The target is a B12-binding domain-containing protein from Priestia.

Target sequence: MIGSLERLTELLLSGNQDEAWNIVWKKRQQGFDTFYIFQQFISVSMAQIGMMWEEDEISVADEHLATTTCDYVLSRYQLCIRQEVIKNEKKRSVFVYRK

Starting binder sequence: SIEESKKRLEDLQKQLKALKEKAKEKGVEGDETIQDLFRRFDALVDEFQRAIDAGEDDVEEILAIILMLLFNVVRQAKNFLMA

The predicted pose of the binder on its target:
Amino acid sequence: MIGSLERLTELLLSGNQDEAWNIVWKKRQQGFDTFYIFQQFISVSMAQIGMMWEEDEISVADEHLATTTCDYVLSRYQLCIRQEVIKNEKKRSVFVYRK
Amino acid sequence: SIEESKKRLEDLQKQLKALKEKAKEKGVEGDETIQDLFRRFDALVDEFQRAIDAGEDDVEEILAIILMLLFNVVRQAKNFLMA
Repeated sequence: MIGSLERLTELLLSGNQDEAWNIVWKKRQQGFDTFYIFQQFISVSMAQIGMMWEEDEISVADEHLATTTCDYVLSRYQLCIRQEVIKNEKKRSVFVYRK
Repeated sequence: SIEESKKRLEDLQKQLKALKEKAKEKGVEGDETIQDLFRRFDALVDEFQRAIDAGEDDVEEILAIILMLLFNVVRQAKNFLMA
């Protein structure tokens, strides 16, 4: 069984949007914050893919697919985080108002 | 910090400006793919500014997300322009 970082890299390279999302969001559900997830998980995976392209291990088309898949995950993550912020502001407003 | 995020944005904006010049030199500045990337970059910069203006508790987290999206746009533009 491969580690979650290696699995994310594999999913990005194959263009598997749903599974790449699942593995990233699982980190969030486990309590990791966005800075860890981005700096130590997503960015490391994308750096590995960039090196593979520079070393001719993958084509420019492979690198493009991986980047597009990464964009899907980031965009979905952004929407989910924005929804959490909106819900927290509504909870604080309702709580303060009821007091 | 927000100031670190602004510095990273400025660096990405410089990189995109250079890529716009490269697109001109290669005669592909009118290509729909590269123009879509430039438009997406501008939209994300607007999102960056709106997040700062909104001043929400998690603004630094939101800016980090937007910066990675911007970085990926720059990567895609570089890939498009490399022979």

All structures and binding effects here are predictions, obtained by scoring computer-modelled interfaces rather than by measurement.

## Design 1: Leu69 and Gln76

Binder Leu69 rests against target Leu74, and binder Gln76 against target Thr67. What follows from Leu69 to Lys with Gln76 to Glu?

The pair brings a large predicted gain and becomes the working design. Lys69 keeps the Leu74 contact and hydrogen-bonds to target Ser75 and Gln78. Glu76 hydrogen-bonds to target His64, despite lying near the like-charged Glu63, and binder Asp58 gains a salt bridge to target Arg82. The added polar bonds probably help, though neither substitution can be credited alone.

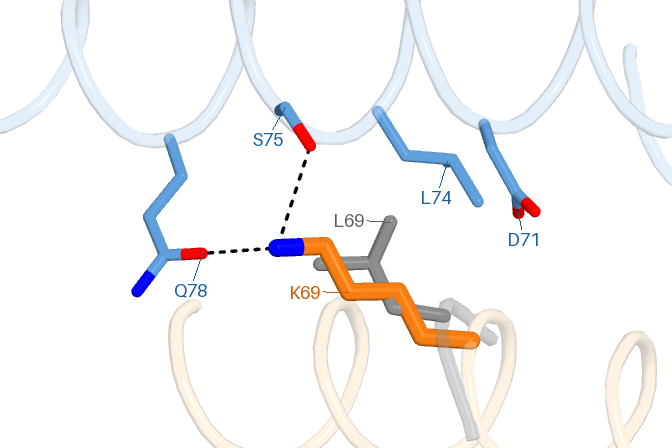
Leu69 to Lys beside target Asp71, Leu74, Ser75 and Gln78, with the old side chain gray, the new one orange and target residues blue. Throughout, dashed lines are the polar contacts of just the one model drawn; the text goes by what most predictions agree on, which may be fewer bonds.

## Design 2: Ala64

In the working design, binder Ala64 touches target Phe38. How does Ala64 to Leu fare?

It is superior by the score and is carried forward. Leu64 reaches target Thr34, Phe35 and Phe38, so the larger hydrophobic side chain probably covers aromatic surface that alanine leaves exposed.

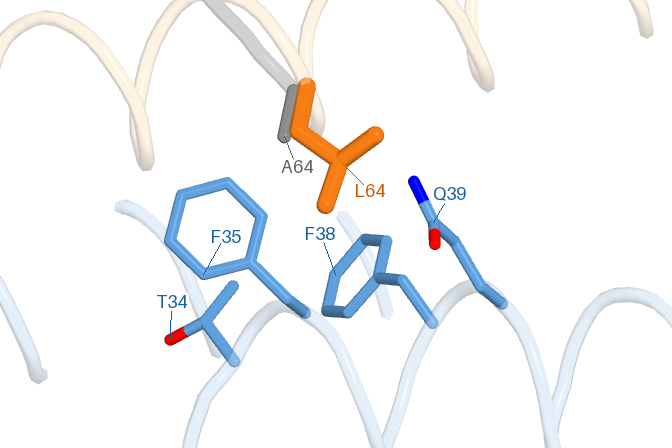
Ala64 to Leu among target Thr34, Phe35, Phe38 and Gln39.

## Design 3: Leu64 and Arg75

Binder Leu64 covers that aromatic patch, while binder Arg75 touches target Met46 and forms a salt bridge with Glu63. What about Leu64 to Phe with Arg75 to Tyr?

This is predicted to be very damaging and is not kept. Phe64 meets target Phe35 and Gln39, leaving Thr34 and Phe38. Tyr75 lies against target Gly50 and Glu63 but cannot supply a positive charge. Either the altered packing or the missing salt bridge could be responsible.

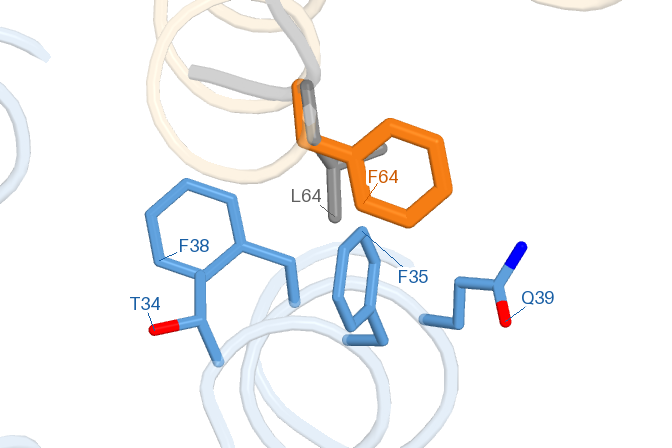
Leu64 to Phe near target Thr34, Phe35, Phe38 and Gln39.

## Design 4: Leu63 and Met68

Binder Leu63 has no lasting target contact, whereas binder Met68 nestles among target Phe38, Ile42, Ser43 and Leu74. What do Leu63 to Gly and Met68 to Leu do?

They are predicted to be tolerated, with no clear change, so the working design stands. Gly63 also stays off the target, and Leu68 retains all of methionine's partners except Ser43. This hydrophobic site seems to accept either side chain.

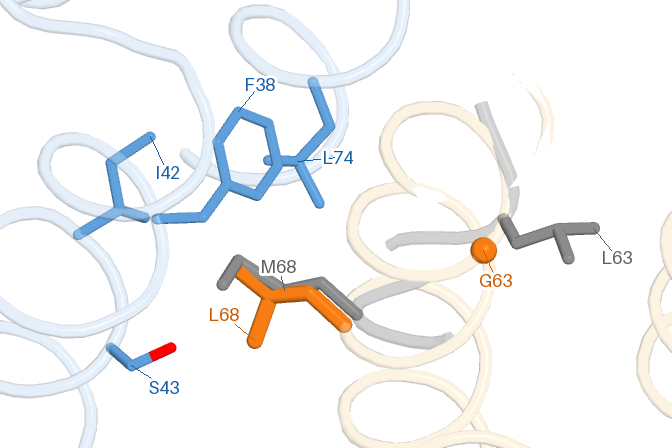
Met68 to Leu and Leu63 to Gly, shown with target Phe38, Ile42, Ser43 and Leu74.

## Design 5: Glu47 and Glu61

Binder Glu47 hydrogen-bonds to target Gln78. Binder Glu61 forms a salt bridge with target Arg28, hydrogen-bonds to Thr34 and touches Ile81. How does the score respond to Glu47 to Arg with Glu61 to Ile?

The result is a large predicted loss, and both are dropped. Arg47 still bonds to Gln78, but Ile61 only leans on Thr34. Binder Lys69 and Asn72 also lose their hydrogen bonds to target Gln78 and Asp71, respectively. A thinner polar network is the likely cause.

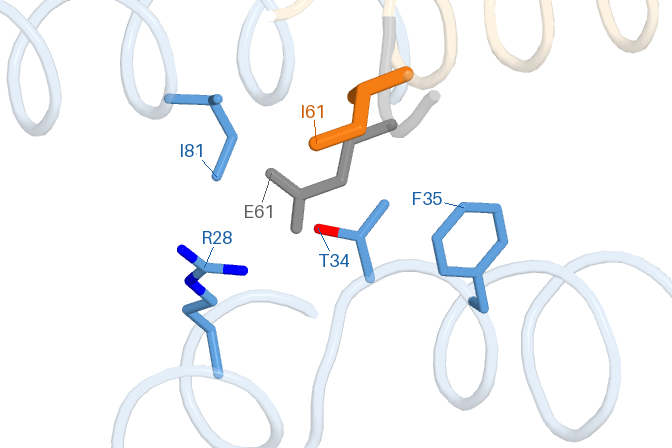
Glu61 to Ile beside target Arg28, Thr34, Phe35 and Ile81.

## Design 6: Arg8 and Asn72

Binder Arg8 grazes target Gln39, and binder Asn72 touches target Thr67 while hydrogen-bonding to Asp71. What comes of Arg8 to Met with Asn72 to Ser?

The design is far inferior by the score and is set aside. Met8 remains marginal, while Ser72 only brushes Thr67 and loses the Asp71 bond. Serine's shorter reach is the likelier explanation, although it is not tested alone.

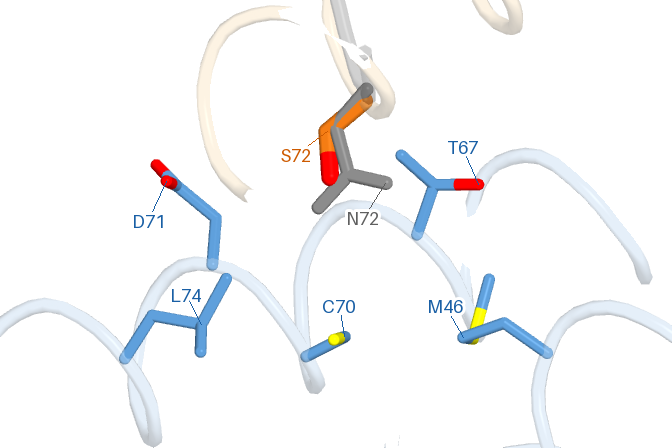
Asn72 to Ser near target Met46, Thr67, Cys70, Asp71 and Leu74.

## Design 7: Arg40 and Lys69

Binder Arg40 forms a salt bridge with target Asp71, and binder Lys69 touches target Leu74 while bonding to Ser75 and Gln78. Where do Arg40 to Ala and Lys69 to Arg lead?

They lead to a large predicted loss, leaving the working design unchanged. Ala40 loses touch with the target, and Arg69 keeps Leu74 and Gln78 but misses Ser75. The vanished salt bridge, arginine's different geometry, or both may account for it.

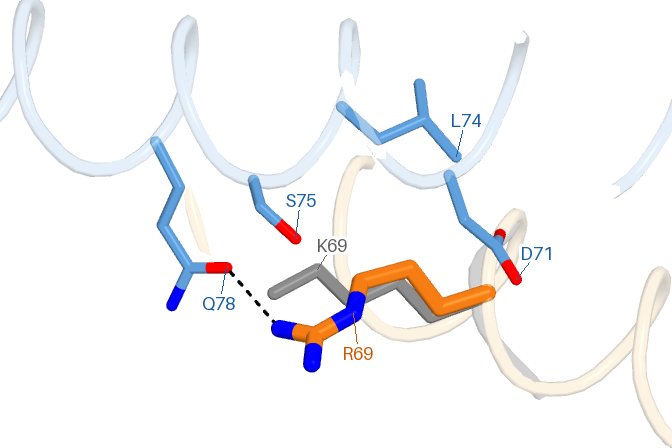
Lys69 to Arg beside target Asp71, Leu74, Ser75 and Gln78.

## Design 8: Met68 and Lys69

Binder Met68 occupies the hydrophobic site around target Phe38, next to binder Lys69 with its bonds to target Ser75 and Gln78. What is the effect of Met68 to Leu with Lys69 to Thr?

The combination is predicted to be damaging and is not adopted. Leu68 keeps its hydrophobic partners, but Thr69 only skims target Asp71 and Leu74, and the binder shifts position. Since Leu68 is tolerated in design 4, suspicion falls on threonine, which seems too short to make lysine's bonds.

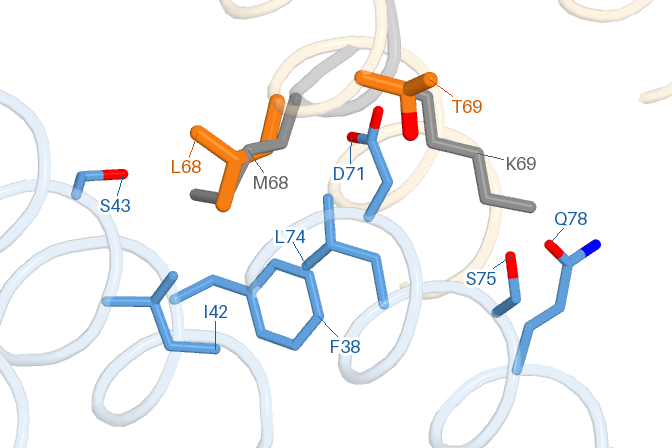
Met68 to Leu and Lys69 to Thr, with target Phe38, Ile42, Ser43, Asp71, Leu74, Ser75 and Gln78.

## Design 9: Lys69

Binder Lys69 spans target Leu74, Ser75 and Gln78. What does Lys69 to Ile do on its own?

It is inferior by the score, so lysine stays. Ile69 finds no stable partner, the binder moves, and binder Asp58 loses its salt bridge to target Arg82. Lysine's long, flexible chain and polar tip appear to help hold the binder in register.

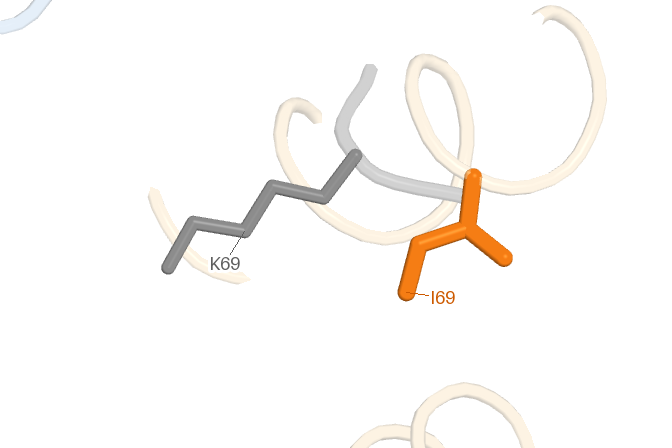
Lys69 to Ile, with the old binder laid onto the new pose and no target residue near enough to draw.

## Design 10: Glu61 and Ile62

Binder Glu61 pairs with target Arg28 and Thr34, and binder Ile62 lies against target Gln78. How do Glu61 to Gln and Ile62 to Val compare?

They give a predicted loss and are discarded. Gln61 hydrogen-bonds to both Arg28 and Thr34, but a neutral amide cannot form a salt bridge. The smaller Val62 scarcely reaches Gln78. Both the lost charge and the looser fit may contribute.

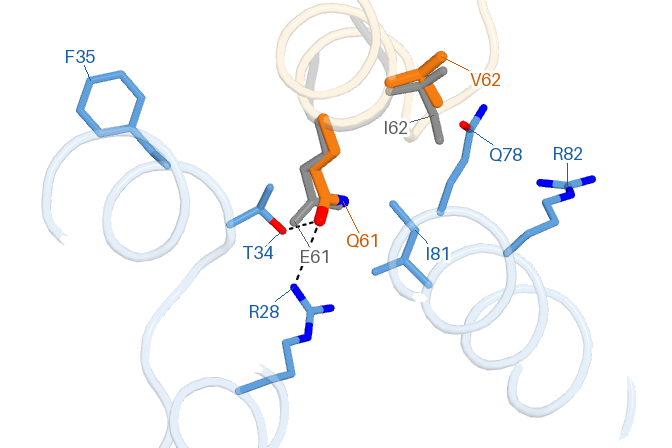
Glu61 to Gln and Ile62 to Val, with target Arg28, Thr34, Phe35, Gln78, Ile81 and Arg82.

## Design 11: Glu61 and Glu76

Binder Glu61 bonds to target Arg28 and Thr34, and binder Glu76 hydrogen-bonds to target His64 and Thr67. What happens with Glu61 to Met and Glu76 to Tyr?

This design is far inferior by the score, and both glutamates stay. Met61 touches target Thr34 and Ile81, and Tyr76 rests on target Val60 and His64, but neither makes a polar bond. Packing alone apparently does not replace what the two carboxylates provide.

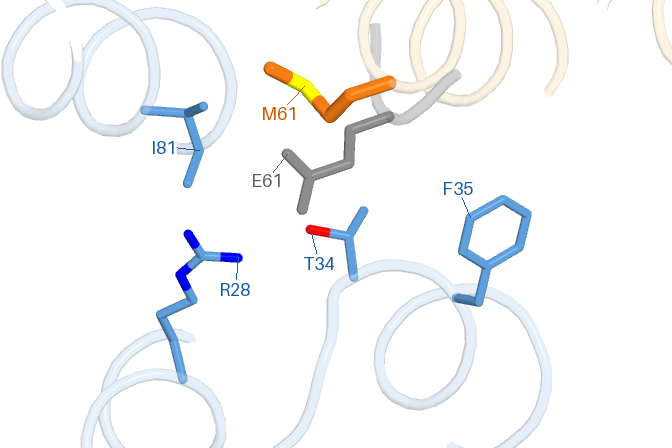
Glu61 to Met near target Arg28, Thr34, Phe35 and Ile81.

## Design 12: Arg8 and Glu76

Binder Arg8 sits at the fringe by target Gln39. Binder Glu76 bonds to target His64 and Thr67, close to the negative Glu63. What results from Arg8 to Glu with Glu76 to Gln?

The pair is predicted to be damaging and is not kept. Glu8 has no regular contact, and Gln76 touches Thr67 without either hydrogen bond. Those bonds may be worth more than relief from repulsion by Glu63, though the charge reversal at position 8 could also matter.

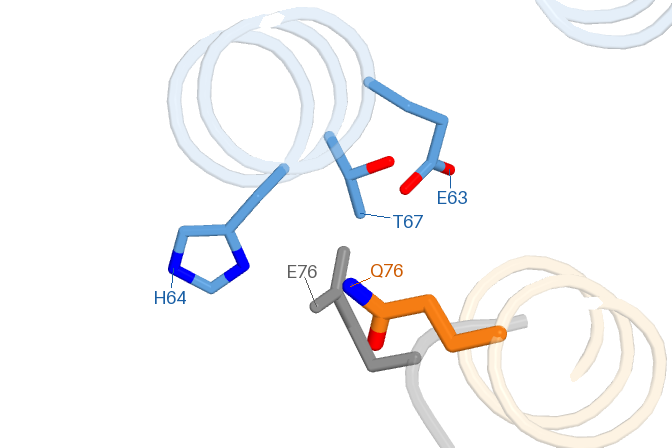
Glu76 to Gln beside target Glu63, His64 and Thr67.

## Design 13: Ile62 and Asn79

Binder Ile62 touches target Gln78, while binder Asn79 lies against target Trp53 and hydrogen-bonds to Glu63. How do Ile62 to Gln and Asn79 to Val perform?

They are predicted to be advantageous and together enter the working design. Gln62 hydrogen-bonds to Gln78 and reaches target Arg82. Val79 gives up a hydrogen bond but fits against target Trp53, Val60 and Glu63. Each plausibly suits its surroundings, one polar and one largely hydrophobic, but their shares are unknown.

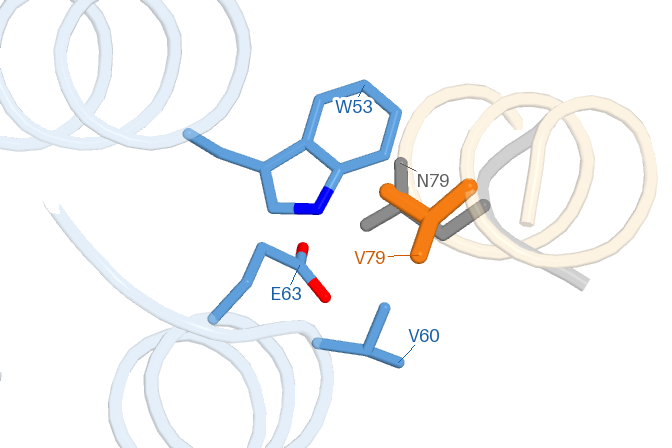
Asn79 to Val among target Trp53, Val60 and Glu63.

## Design 14: Glu47 and Val79

Binder Glu47 bonds to target Gln78, and binder Val79 meets target Trp53, Val60 and Glu63. What about Glu47 to Lys with Val79 to Leu?

A large predicted loss follows, so neither is retained. Lys47 no longer engages the target, and Leu79 loses Val60 despite being larger. These losses seem to outweigh a salt bridge regained between binder Arg75 and target Glu63.

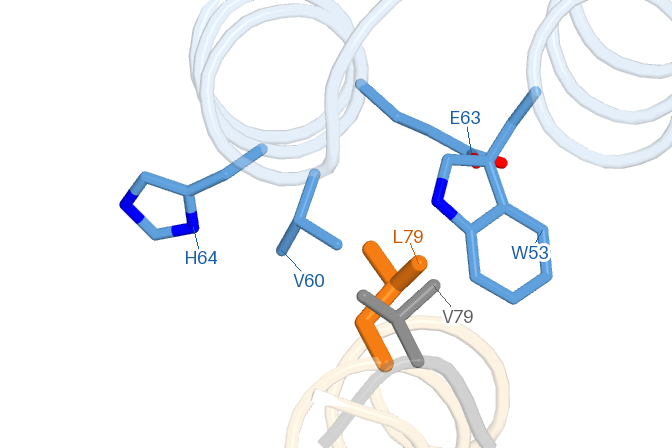
Val79 to Leu near target Trp53, Val60, Glu63 and His64.

## Design 15: Glu47 and Leu64

Binder Glu47 hydrogen-bonds to target Gln78, and binder Leu64 now rests mainly on target Phe35. What do Glu47 to Tyr and Leu64 to Phe bring?

They are predicted to be very damaging, and the working design remains. Tyr47 still bonds to Gln78, and Phe64 touches target Phe35, Phe38 and Gln39. The contacts offer no clear explanation, although this is the third design replacing Glu47 to fall sharply.

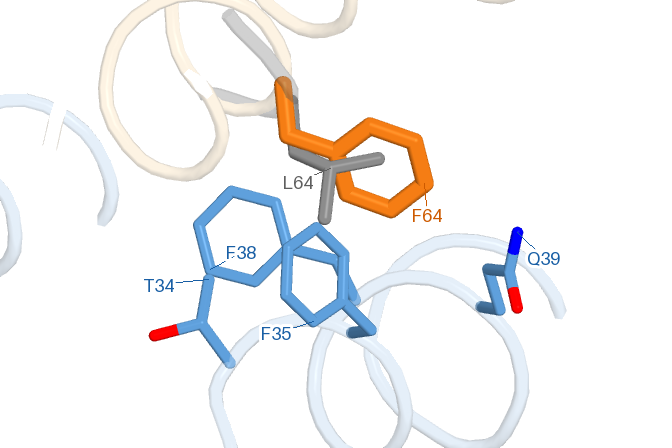
Leu64 to Phe with target Thr34, Phe35, Phe38 and Gln39.

## Design 16: Leu64 and Ile65

Binder Leu64 touches target Phe35, and binder Ile65 sits among target Phe38, Leu74, Tyr77, Gln78 and Ile81. How does Leu64 to Phe fare alongside Ile65 to Leu?

The pair is predicted to be tolerated, scoring about level, and is not carried forward. Phe64 adds target Phe38 and Gln39, while Leu65 trades Leu74 and Ile81 for Thr34. Phenylalanine can therefore be accommodated, which suggests that its partner substitutions drive the losses in designs 3 and 15, unless Leu65 compensates here.

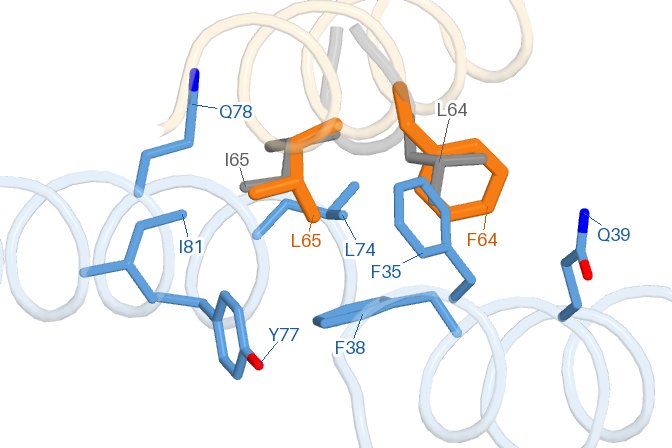
Ile65 to Leu and Leu64 to Phe, with target Phe35, Phe38, Gln39, Leu74, Tyr77, Gln78 and Ile81.

## Design 17: Gln62 and Asn72

Binder Gln62 hydrogen-bonds to target Gln78, and binder Asn72 to target Asp71. What is the outcome of Gln62 to Ile with Asn72 to Leu?

The design is inferior by the score and is dropped. Ile62 touches target Gln78 and Arg82, and Leu72 touches target Thr67, Cys70 and Asp71. Both hydrogen bonds disappear, as does that between binder Lys69 and Gln78. Nonpolar side chains probably leave these polar target groups less well satisfied.

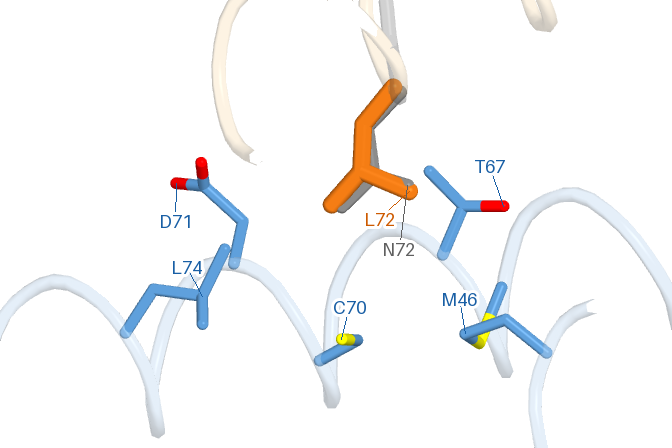
Asn72 to Leu near target Met46, Thr67, Cys70, Asp71 and Leu74.

## Design 18: Glu56

Binder Glu56, in a loop, touches target Arg82 and lies near the like-charged Glu89. What does Glu56 to Lys change?

It is predicted to be roughly neutral, so glutamate stays. Lys56 forms a salt bridge with Glu89 but loses the Arg82 contact. The two effects may cancel, or a charge pair at this edge may simply count for little.

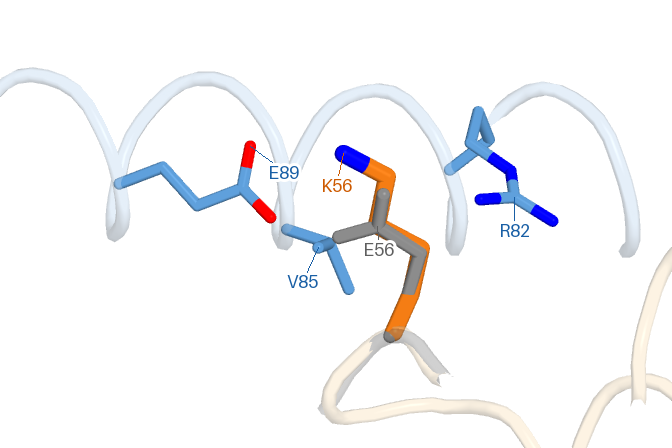
Glu56 to Lys beside target Arg82, Val85 and Glu89.

## Design 19: Gln62 and Ile65

Binder Gln62 engages target Gln78 and Arg82, and binder Ile65 touches target Phe38, Leu74, Tyr77, Gln78 and Ile81. What follows from Gln62 to Ile with Ile65 to Ser?

The predicted loss is large, and neither is kept. Ile62 touches only Gln78. Ser65 hydrogen-bonds to Gln78 and still meets Phe38, but loses Leu74, Tyr77 and Ile81. An underfilled hydrophobic site is the likely main cause, with Ile62 perhaps adding to it.

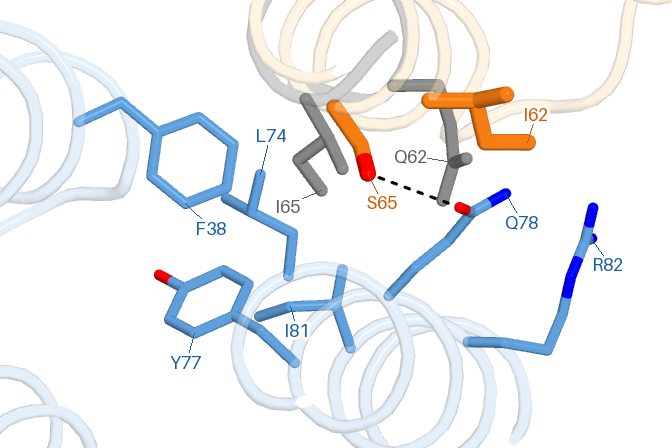
Ile65 to Ser and Gln62 to Ile, with target Phe38, Leu74, Tyr77, Gln78, Ile81 and Arg82.

## What the predictions favor

Design 13 is the best overall, far superior to the start by the score and with a confidently predicted interface. It carries Ile62 to Gln, Ala64 to Leu, Leu69 to Lys, Gln76 to Glu and Asn79 to Val.

Final binder sequence: SIEESKKRLEDLQKQLKALKEKAKEKGVEGDETIQDLFRRFDALVDEFQRAIDAGEDDVEEQLLIILMKLFNVVREAKVFLMA

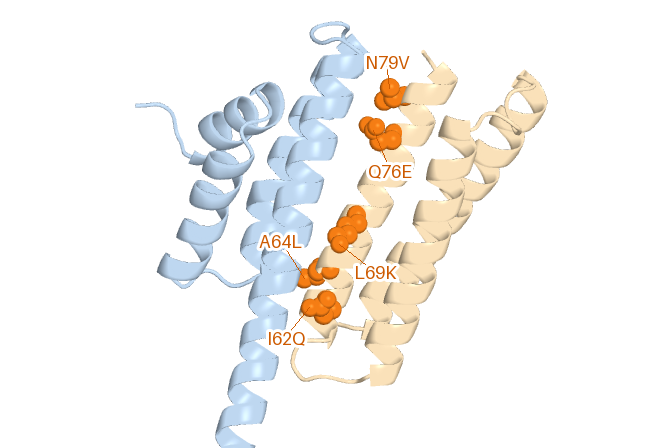
The whole final complex, with the target pale blue, the binder pale orange and side chains that differ from the start as orange spheres.

The binder's third helix carries most of the interface. The predictions favor sizeable hydrophobic side chains at binder positions 64, 65 and 68, facing target Phe35, Phe38, Ile42, Leu74 and Tyr77. Leu64, Ile65 and Met68 serve here, with some room for similar residues. Further along, compact Val79 suits target Trp53 and Val60.

Around this core, the predictions favor polar side chains that reach specific partners. Binder Glu61 pairs with target Arg28 and Thr34, Lys69 with target Ser75 and Gln78, Asn72 with target Asp71, and Glu76 with target His64. Binder Glu47 and Gln62 both bond to target Gln78, while binder Arg40 and Arg75 face target Asp71 and Glu63. Most of this evidence comes from paired substitutions, with the firmest support for Leu64 and Lys69.

The changes to avoid, by these predictions, are shortening Lys69 or Asn72, putting a small polar residue at 65, removing the acidic groups at 47, 61 or 76, and trading well-placed hydrogen bonds for hydrophobic bulk.